Minibinder design against Kinase suppressor of Ras 2

A lone tyrosine is the only aromatic residue at this site on Kinase suppressor of Ras 2. It lies on a helical surface between a hydrophobic patch and a run of positively charged side chains. The binder is a 93-residue minibinder. All structures and effects on binding here are computed predictions, and none is measured.

Target sequence: MEEAAVPAPGHPPPPPLLGPPPPPPPPPPPPPPPLSLQKALQQCELVQNMIDISISNLEGLRTKCATSNDLTQKEIRTLESKLVKYFSRQLSCKRKVALQERNDKLEGFPQLLHWFRIVNVRKEVMEEITPGQLNLEDLLEMTDEQVCMTVKKFGANQEECARLNASLSCLRSVHKSGAKVSSPSLPR

Starting binder sequence: ESKLERALRILRRILKRFLKKEKNPEKKILFRQHIESADKLLKDVSASGSSSSSQISALKKIFYSAHFTADSEDDNFDEDLDTLLDAIYEAQQ

Folding the sequences together gives this model.
Amino acid sequence: MEEAAVPAPGHPPPPPLLGPPPPPPPPPPPPPPPLSLQKALQQCELVQNMIDISISNLEGLRTKCATSNDLTQKEIRTLESKLVKYFSRQLSCKRKVALQERNDKLEGFPQLLHWFRIVNVRKEVMEEITPGQLNLEDLLEMTDEQVCMTVKKFGANQEECARLNASLSCLRSVHKSGAKVSSPSLPR
Amino acid sequence: ESKLERALRILRRILKRFLKKEKNPEKKILFRQHIESADKLLKDVSASGSSSSSQISALKKIFYSAHFTADSEDDNFDEDLDTLLDAIYEAQQ
Repeated sequence: MEEAAVPAPGHPPPPPLLGPPPPPPPPPPPPPPPLSLQKALQQCELVQNMIDISISNLEGLRTKCATSNDLTQKEIRTLESKLVKYFSRQLSCKRKVALQERNDKLEGFPQLLHWFRIVNVRKEVMEEITPGQLNLEDLLEMTDEQVCMTVKKFGANQEECARLNASLSCLRSVHKSGAKVSSPSLPR
Repeated sequence: ESKLERALRILRRILKRFLKKEKNPEKKILFRQHIESADKLLKDVSASGSSSSSQISALKKIFYSAHFTADSEDDNFDEDLDTLLDAIYEAQQ
């Protein structure tokens, strides 16, 4: 009456009309070890010191680039690669902290305006953004079109949008793969 | 061995690996100078038997300078960073 027919000998009911689904993907890797809020904050702050030093040096090298040679360009590429890994490390540190334990200080890493300096977005655009109004993680979750619409409200031009979108793609790739990507390259 | 001494030994191991892999002679000189600074700091910490915030800051400055110089294509880059960050955290407790 309400039960599916019990198959008789020689007449098992066929499987569903569609063929069997493909096998499920392999089980996910084990989760990373959890990290206390205090430890995550100290690690993000240590990485932030490396970011601060690296951005300062990157900007100095860019000033020299008007008279630059191939060596200066190689130094710029090396710093950009390290900076992508530092930002990815801060994102990984945050991910290891349980959501209910996170605080506003942890959520302040990584800093969007530091990413804009790496990508060479003009200071005028950065000055239009109120702290907390837009986060780097918000941009990482957007499509290229949404990113462009968002940052053009603050005065970004089309070249800055293109650089930003390419750089976000790079950061997403490095962060998704963890620390396995050697020498990630920021776009020019 | 104090937590700071352990962190300095880890830093020294990382610096020696950077030196071994580095092909640029100018960068090799910088790594040797960093190893020297870490060794002097390790001596001072071992002699005092205690750690201070200024010694932890000195360790961090050596690491920042060396990590800034190092080639990011090093396969151990992220493992070295994790290991040293843990050791510095423990030394600060």

The binder's helices 3 and 4, with the loop between them, face the target's Y86, its hydrophobic L46 and M50, and its basic K39, K82, K85 and R89. Each mutant is built on and compared with the parent, meaning the best design up to that point. Changes are always in the binder.

Q92→S shortens a helix 4 residue that only grazes the target's Q42. The prediction: a much better binder, which becomes the parent. The serine hydrogen-bonds to Q42, and the binder's L81 and L85 gain contact with the target's Y86 and V47, respectively. A short polar side chain probably lets this helix seat more snugly.

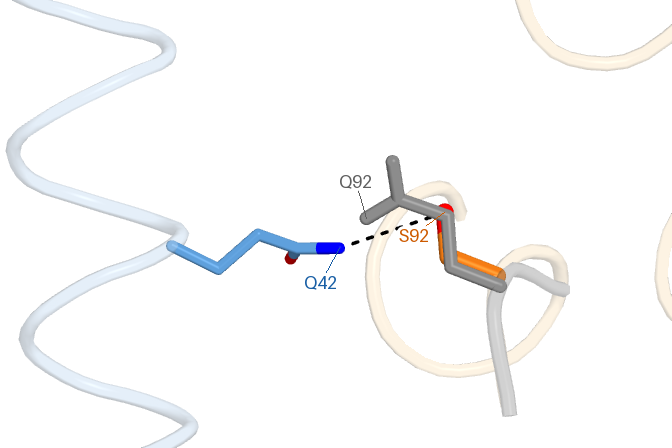
Q92→S beside the target's Q42, with the old side chain gray, the new one orange and target residues blue. These views use one predicted model apiece and draw its polar contacts as dashes; some don't hold up in repeat predictions, and the text doesn't count them.

F68→D replaces a helix 3 ring that rests on the target's I53, N57 and L79, its backbone hydrogen-bonded to K82. The change leaves predicted affinity about the same, and the parent stays. The aspartate keeps I53 and the backbone bond and hydrogen-bonds to N57, while the L79 contact goes, as does the bond from the binder's H67 to the target's Y86. Polar gains and lost contacts may roughly cancel.

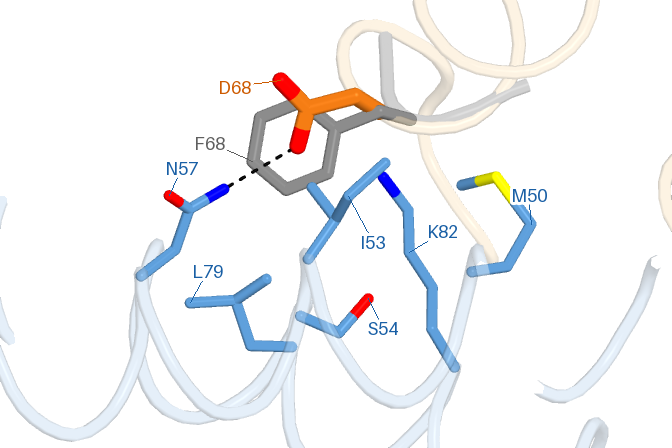
F68→D among the target's M50, I53, S54, N57, L79 and K82.

E22→T alters a loop residue with no steady target contact. Should the binder carry it, affinity is expected to fall, so it is dropped. The threonine makes no steady contact either, and the binder's F63 and L81 actually gain packing on the target's M50 and R89. The contacts do not explain the loss.

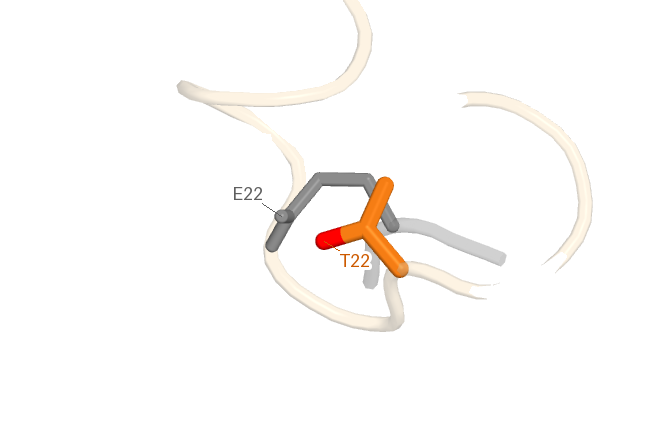
E22→T, with no target residue close enough to draw.

F77→A removes a helix 4 ring lying against the target's K82, K85 and Y86. What happens to predicted binding is that it goes down sharply, and F77 stays. Alanine holds none of these contacts, and the binder's L81 and L85 lose the target's Y86 and V47, despite some new packing on M50 and R89. The ring likely anchors the helix by covering the tyrosine and the hydrocarbon stems of the lysines.

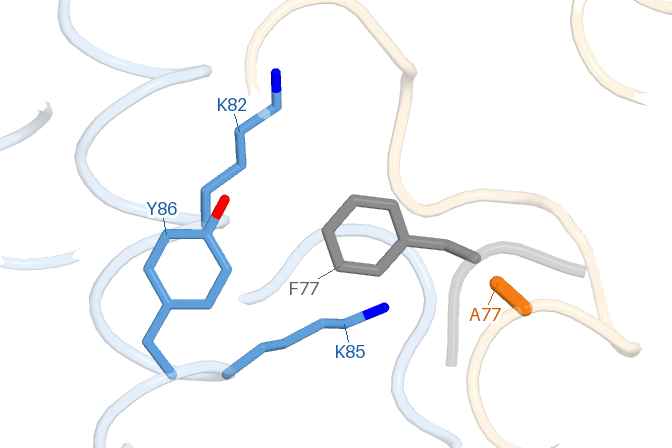
F77→A opposite the target's K82, K85 and Y86.

D44→S/F68→D pairs a change in helix 2, where D44 has no steady target contact, with another replacement of the ring on the target's I53, N57 and L79. The computed result: a better binder, and both changes carry forward. D68 hydrogen-bonds to N57 and keeps the backbone bond to K82, while S44 makes no steady contact. Since F68→D alone is about neutral, the gain presumably comes from S44 or the combination, though the contacts do not show how.

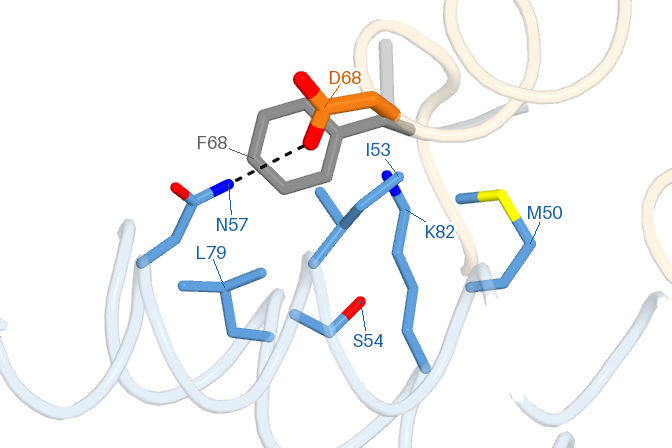
F68→D in the double mutant, with the target's M50, I53, S54, N57, L79 and K82.

Y89→Q swaps out a helix 4 ring that lies across the target's Q38, K39 and Q42. The change greatly decreases predicted affinity and is not kept. The glutamine hydrogen-bonds to the target's Q42, Q43 and K39 backbone, but Q38 is left behind. The binder's D86 also loses its salt bridge to K39, and L85 its contact with Q43. New hydrogen bonds apparently cannot replace a broad ring laid over these long side chains.

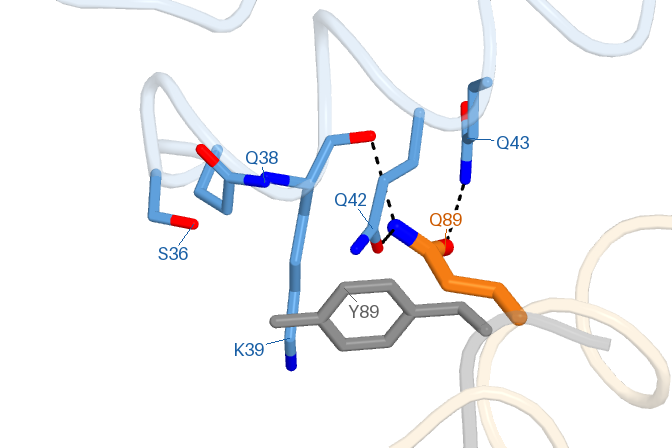
Y89→Q near the target's S36, Q38, K39, Q42 and Q43.

D74→E/D75→W alters the loop between helices 3 and 4, where D74 has no steady target contact and D75 brushes the target's K180. With this pair, affinity is expected to fall steeply, and the parent is retained. The mutant cannot be placed on the target with confidence. A bulky tryptophan could disturb the loop, but the two effects cannot be separated.

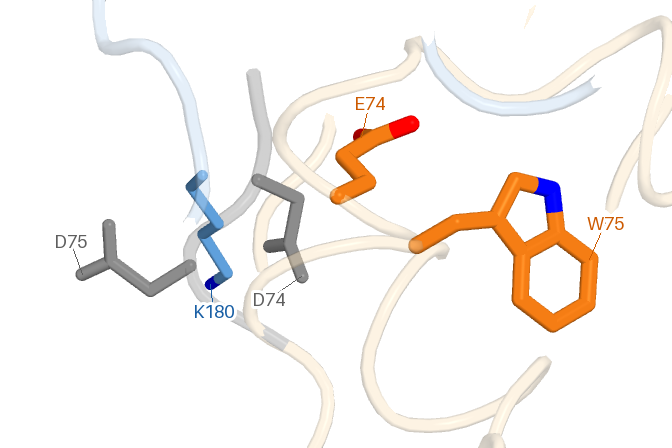
D74→E/D75→W overlaid on the parent's pose, near the target's K180.

Y89→K puts a positive charge in place of the ring on the target's Q38, K39 and Q42. Predicted binding goes far down, so Y89 remains. No reliable binding arrangement emerges. Lysine, like glutamine, lacks the flat aromatic surface, which is the likely common cause, and it may also repel the target's K39.

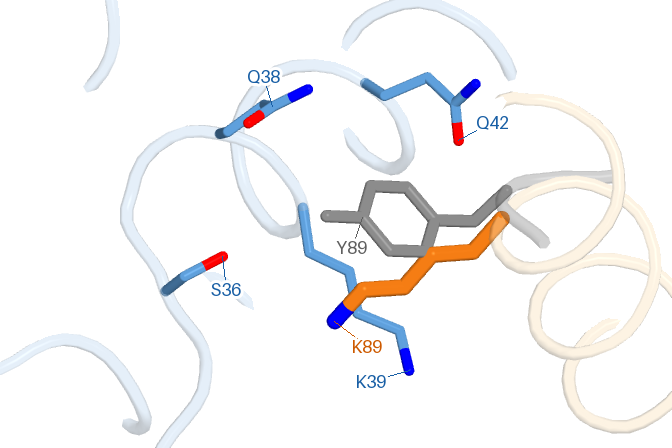
Y89→K overlaid on the parent's pose, with the target's S36, Q38, K39 and Q42.

Y64→F/L85→W alters both contacting helices. Y64, in helix 3, touches the target's L46, N49, M50 and I53 and hydrogen-bonds to N49, while L85, in helix 4, nestles against Q43, L46, V47 and R89. The prediction: a much worse binder, which is discarded. Its position on the target is uncertain. Phenylalanine lacks the hydroxyl for the N49 bond and tryptophan may overfill the leucine's space, so either could be responsible.

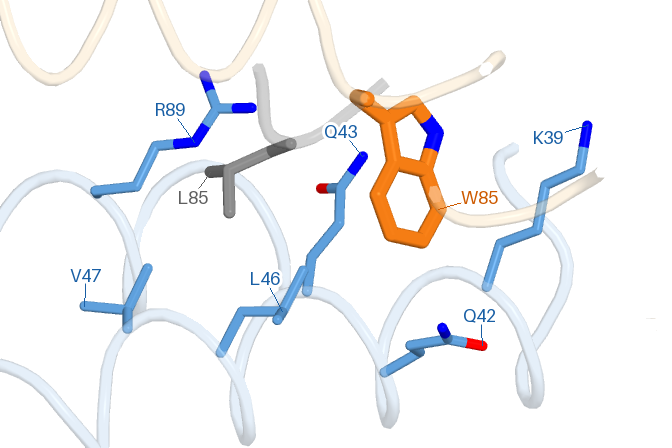
L85→W amid the target's K39, Q42, Q43, L46, V47 and R89.

D74→E/L81→K lengthens a loop residue with no steady target contact and replaces a helix 4 leucine touching the target's Y86. Together they sharply decrease predicted affinity, and neither is kept. E74 just grazes the target's K85, and the new lysine finds no steady partner. The binder's F77 loses the target's K82 and K85, and D68 its bond to N57. Lysine seems ill suited to this basic surface, but D74→E appears in two much weaker predicted binders and cannot be cleared.

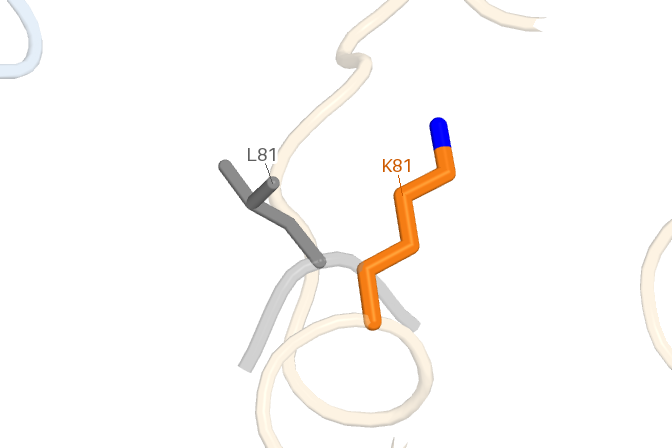
L81→K with the parent overlaid on the mutant's pose and no target residue close enough to draw.

N76→M/L85→Q changes two helix 4 residues, one without steady target contact and the other against the target's Q43, L46, V47 and R89. Should the binder carry both, its modelled affinity falls a long way, so the parent stands. M76 makes no steady contact, and Q85 keeps only Q43. The binder's K60, Y64 and F77 lose the target's L46, M50 and K85, respectively, although F63 picks up L46. A polar amide probably suits the hydrophobic patch poorly, but M76 may contribute.

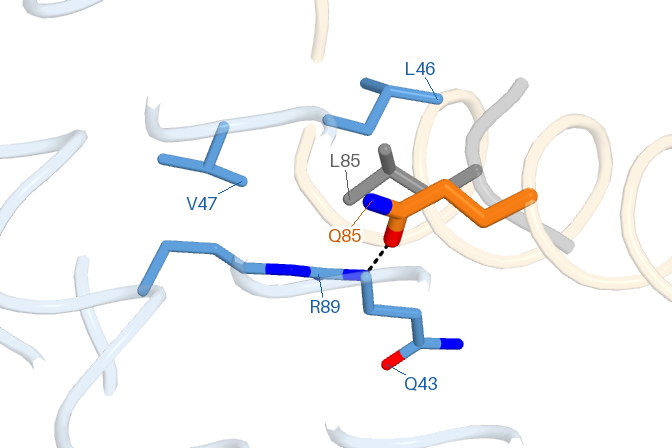
L85→Q facing the target's Q43, L46, V47 and R89.

S72→D adds charge to a loop serine that hydrogen-bonds to the target's S81 and T78 backbone, touches K82, and bonds through its own backbone to K85. What happens to predicted binding is that it drops heavily, and S72 is retained. The aspartate keeps most of these links but loses T78, and the binder's D78 loses its salt bridge to K85. Even beside lysines, an acid seems to fit this spot less well than a small hydroxyl.

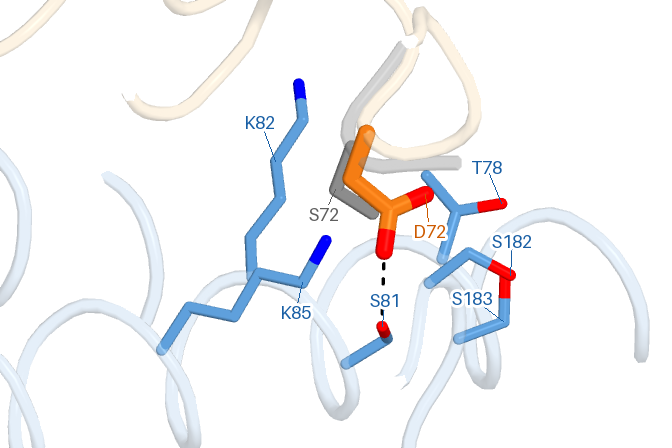
S72→D among the target's T78, S81, K82, K85, S182 and S183.

H67→F replaces a helix 3 histidine that leans on the target's M50, its backbone hydrogen-bonded to K82. The computed result: a better binder, and the new parent. Phenylalanine keeps both contacts, the binder's F63 and L81 join it on M50, and D78 gains a backbone hydrogen bond with the target's R89. The nonpolar ring likely helps close a hydrophobic cluster around the methionine.

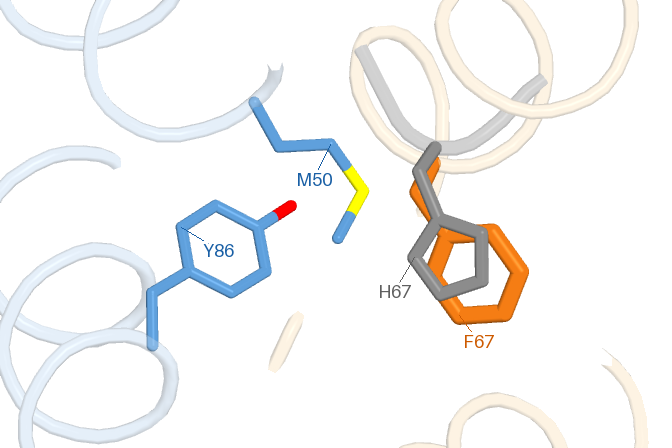
H67→F next to the target's M50 and Y86.

T69→W enlarges a helix 3 residue that only skims the target's K82. The change decreases predicted affinity and is left out. Tryptophan still only skims K82, while the binder's Y64 loses the target's M50, F77 loses K82, and S72 loses its bond to S81. The bulk seems to unsettle neighbouring contacts without adding any of its own.

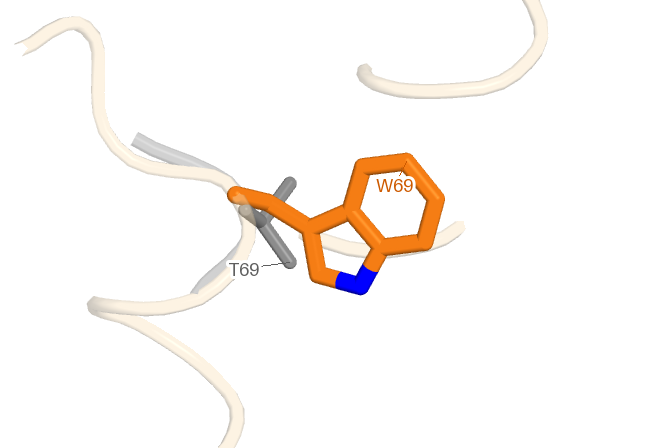
T69→W, with no target residue within drawing range.

A70→P alters a loop residue whose backbone hydrogen-bonds to the target's K82. With it, affinity is expected to fall, and A70 stays. The proline hardly reaches K82, and the binder's S72 loses its links to the target's S81, K82 and K85. Proline's restricted backbone probably bends the loop out of its binding shape.

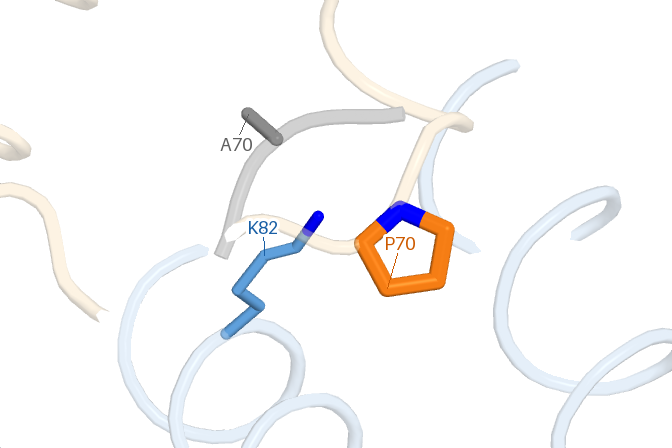
A70→P near the target's K82, with the parent overlaid on the mutant's pose.

The best design overall carries D44→S/H67→F/F68→D/Q92→S. It is predicted to bind far better than the starting binder, with a confidently modelled interface.

Final binder sequence: ESKLERALRILRRILKRFLKKEKNPEKKILFRQHIESADKLLKSVSASGSSSSSQISALKKIFYSAFDTADSEDDNFDEDLDTLLDAIYEASQ

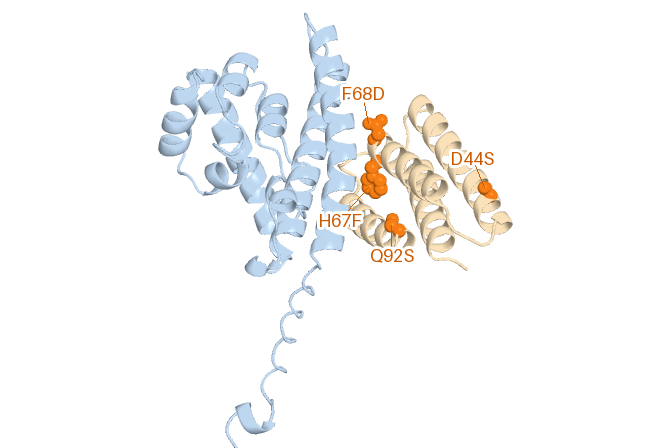
The final complex, with the target pale blue, the binder pale orange and the changed side chains as orange spheres.

For this target, the predictions favor a hydrophobic centre flanked by aromatic rings. In the binder, that means F77 on the target's Y86, K82 and K85, Y89 across its Q38, K39 and Q42, and F67 on its M50. The binder's Y64, L81 and L85 cover the rest of the hydrophobic patch and look worth keeping, although they are only changed in double mutants.

Around that centre, the predictions favor small polar side chains: the binder's S92 for the target's Q42, and S72 for its S81. Binder position 68 accepts either a ring or an aspartate beside the target's N57. The binder's D78, D82 and D86 form salt bridges with the target's K85, R89 and K39, respectively, though none is tested by a change.

The predictions disfavor removing the binder's rings at 77 or 89, and placing tryptophan at 69, proline at 70 or aspartate at 72. Less certainly, they argue against a positive charge at 81, a bulky or polar residue at 85, and reworking the loop at 74 and 75.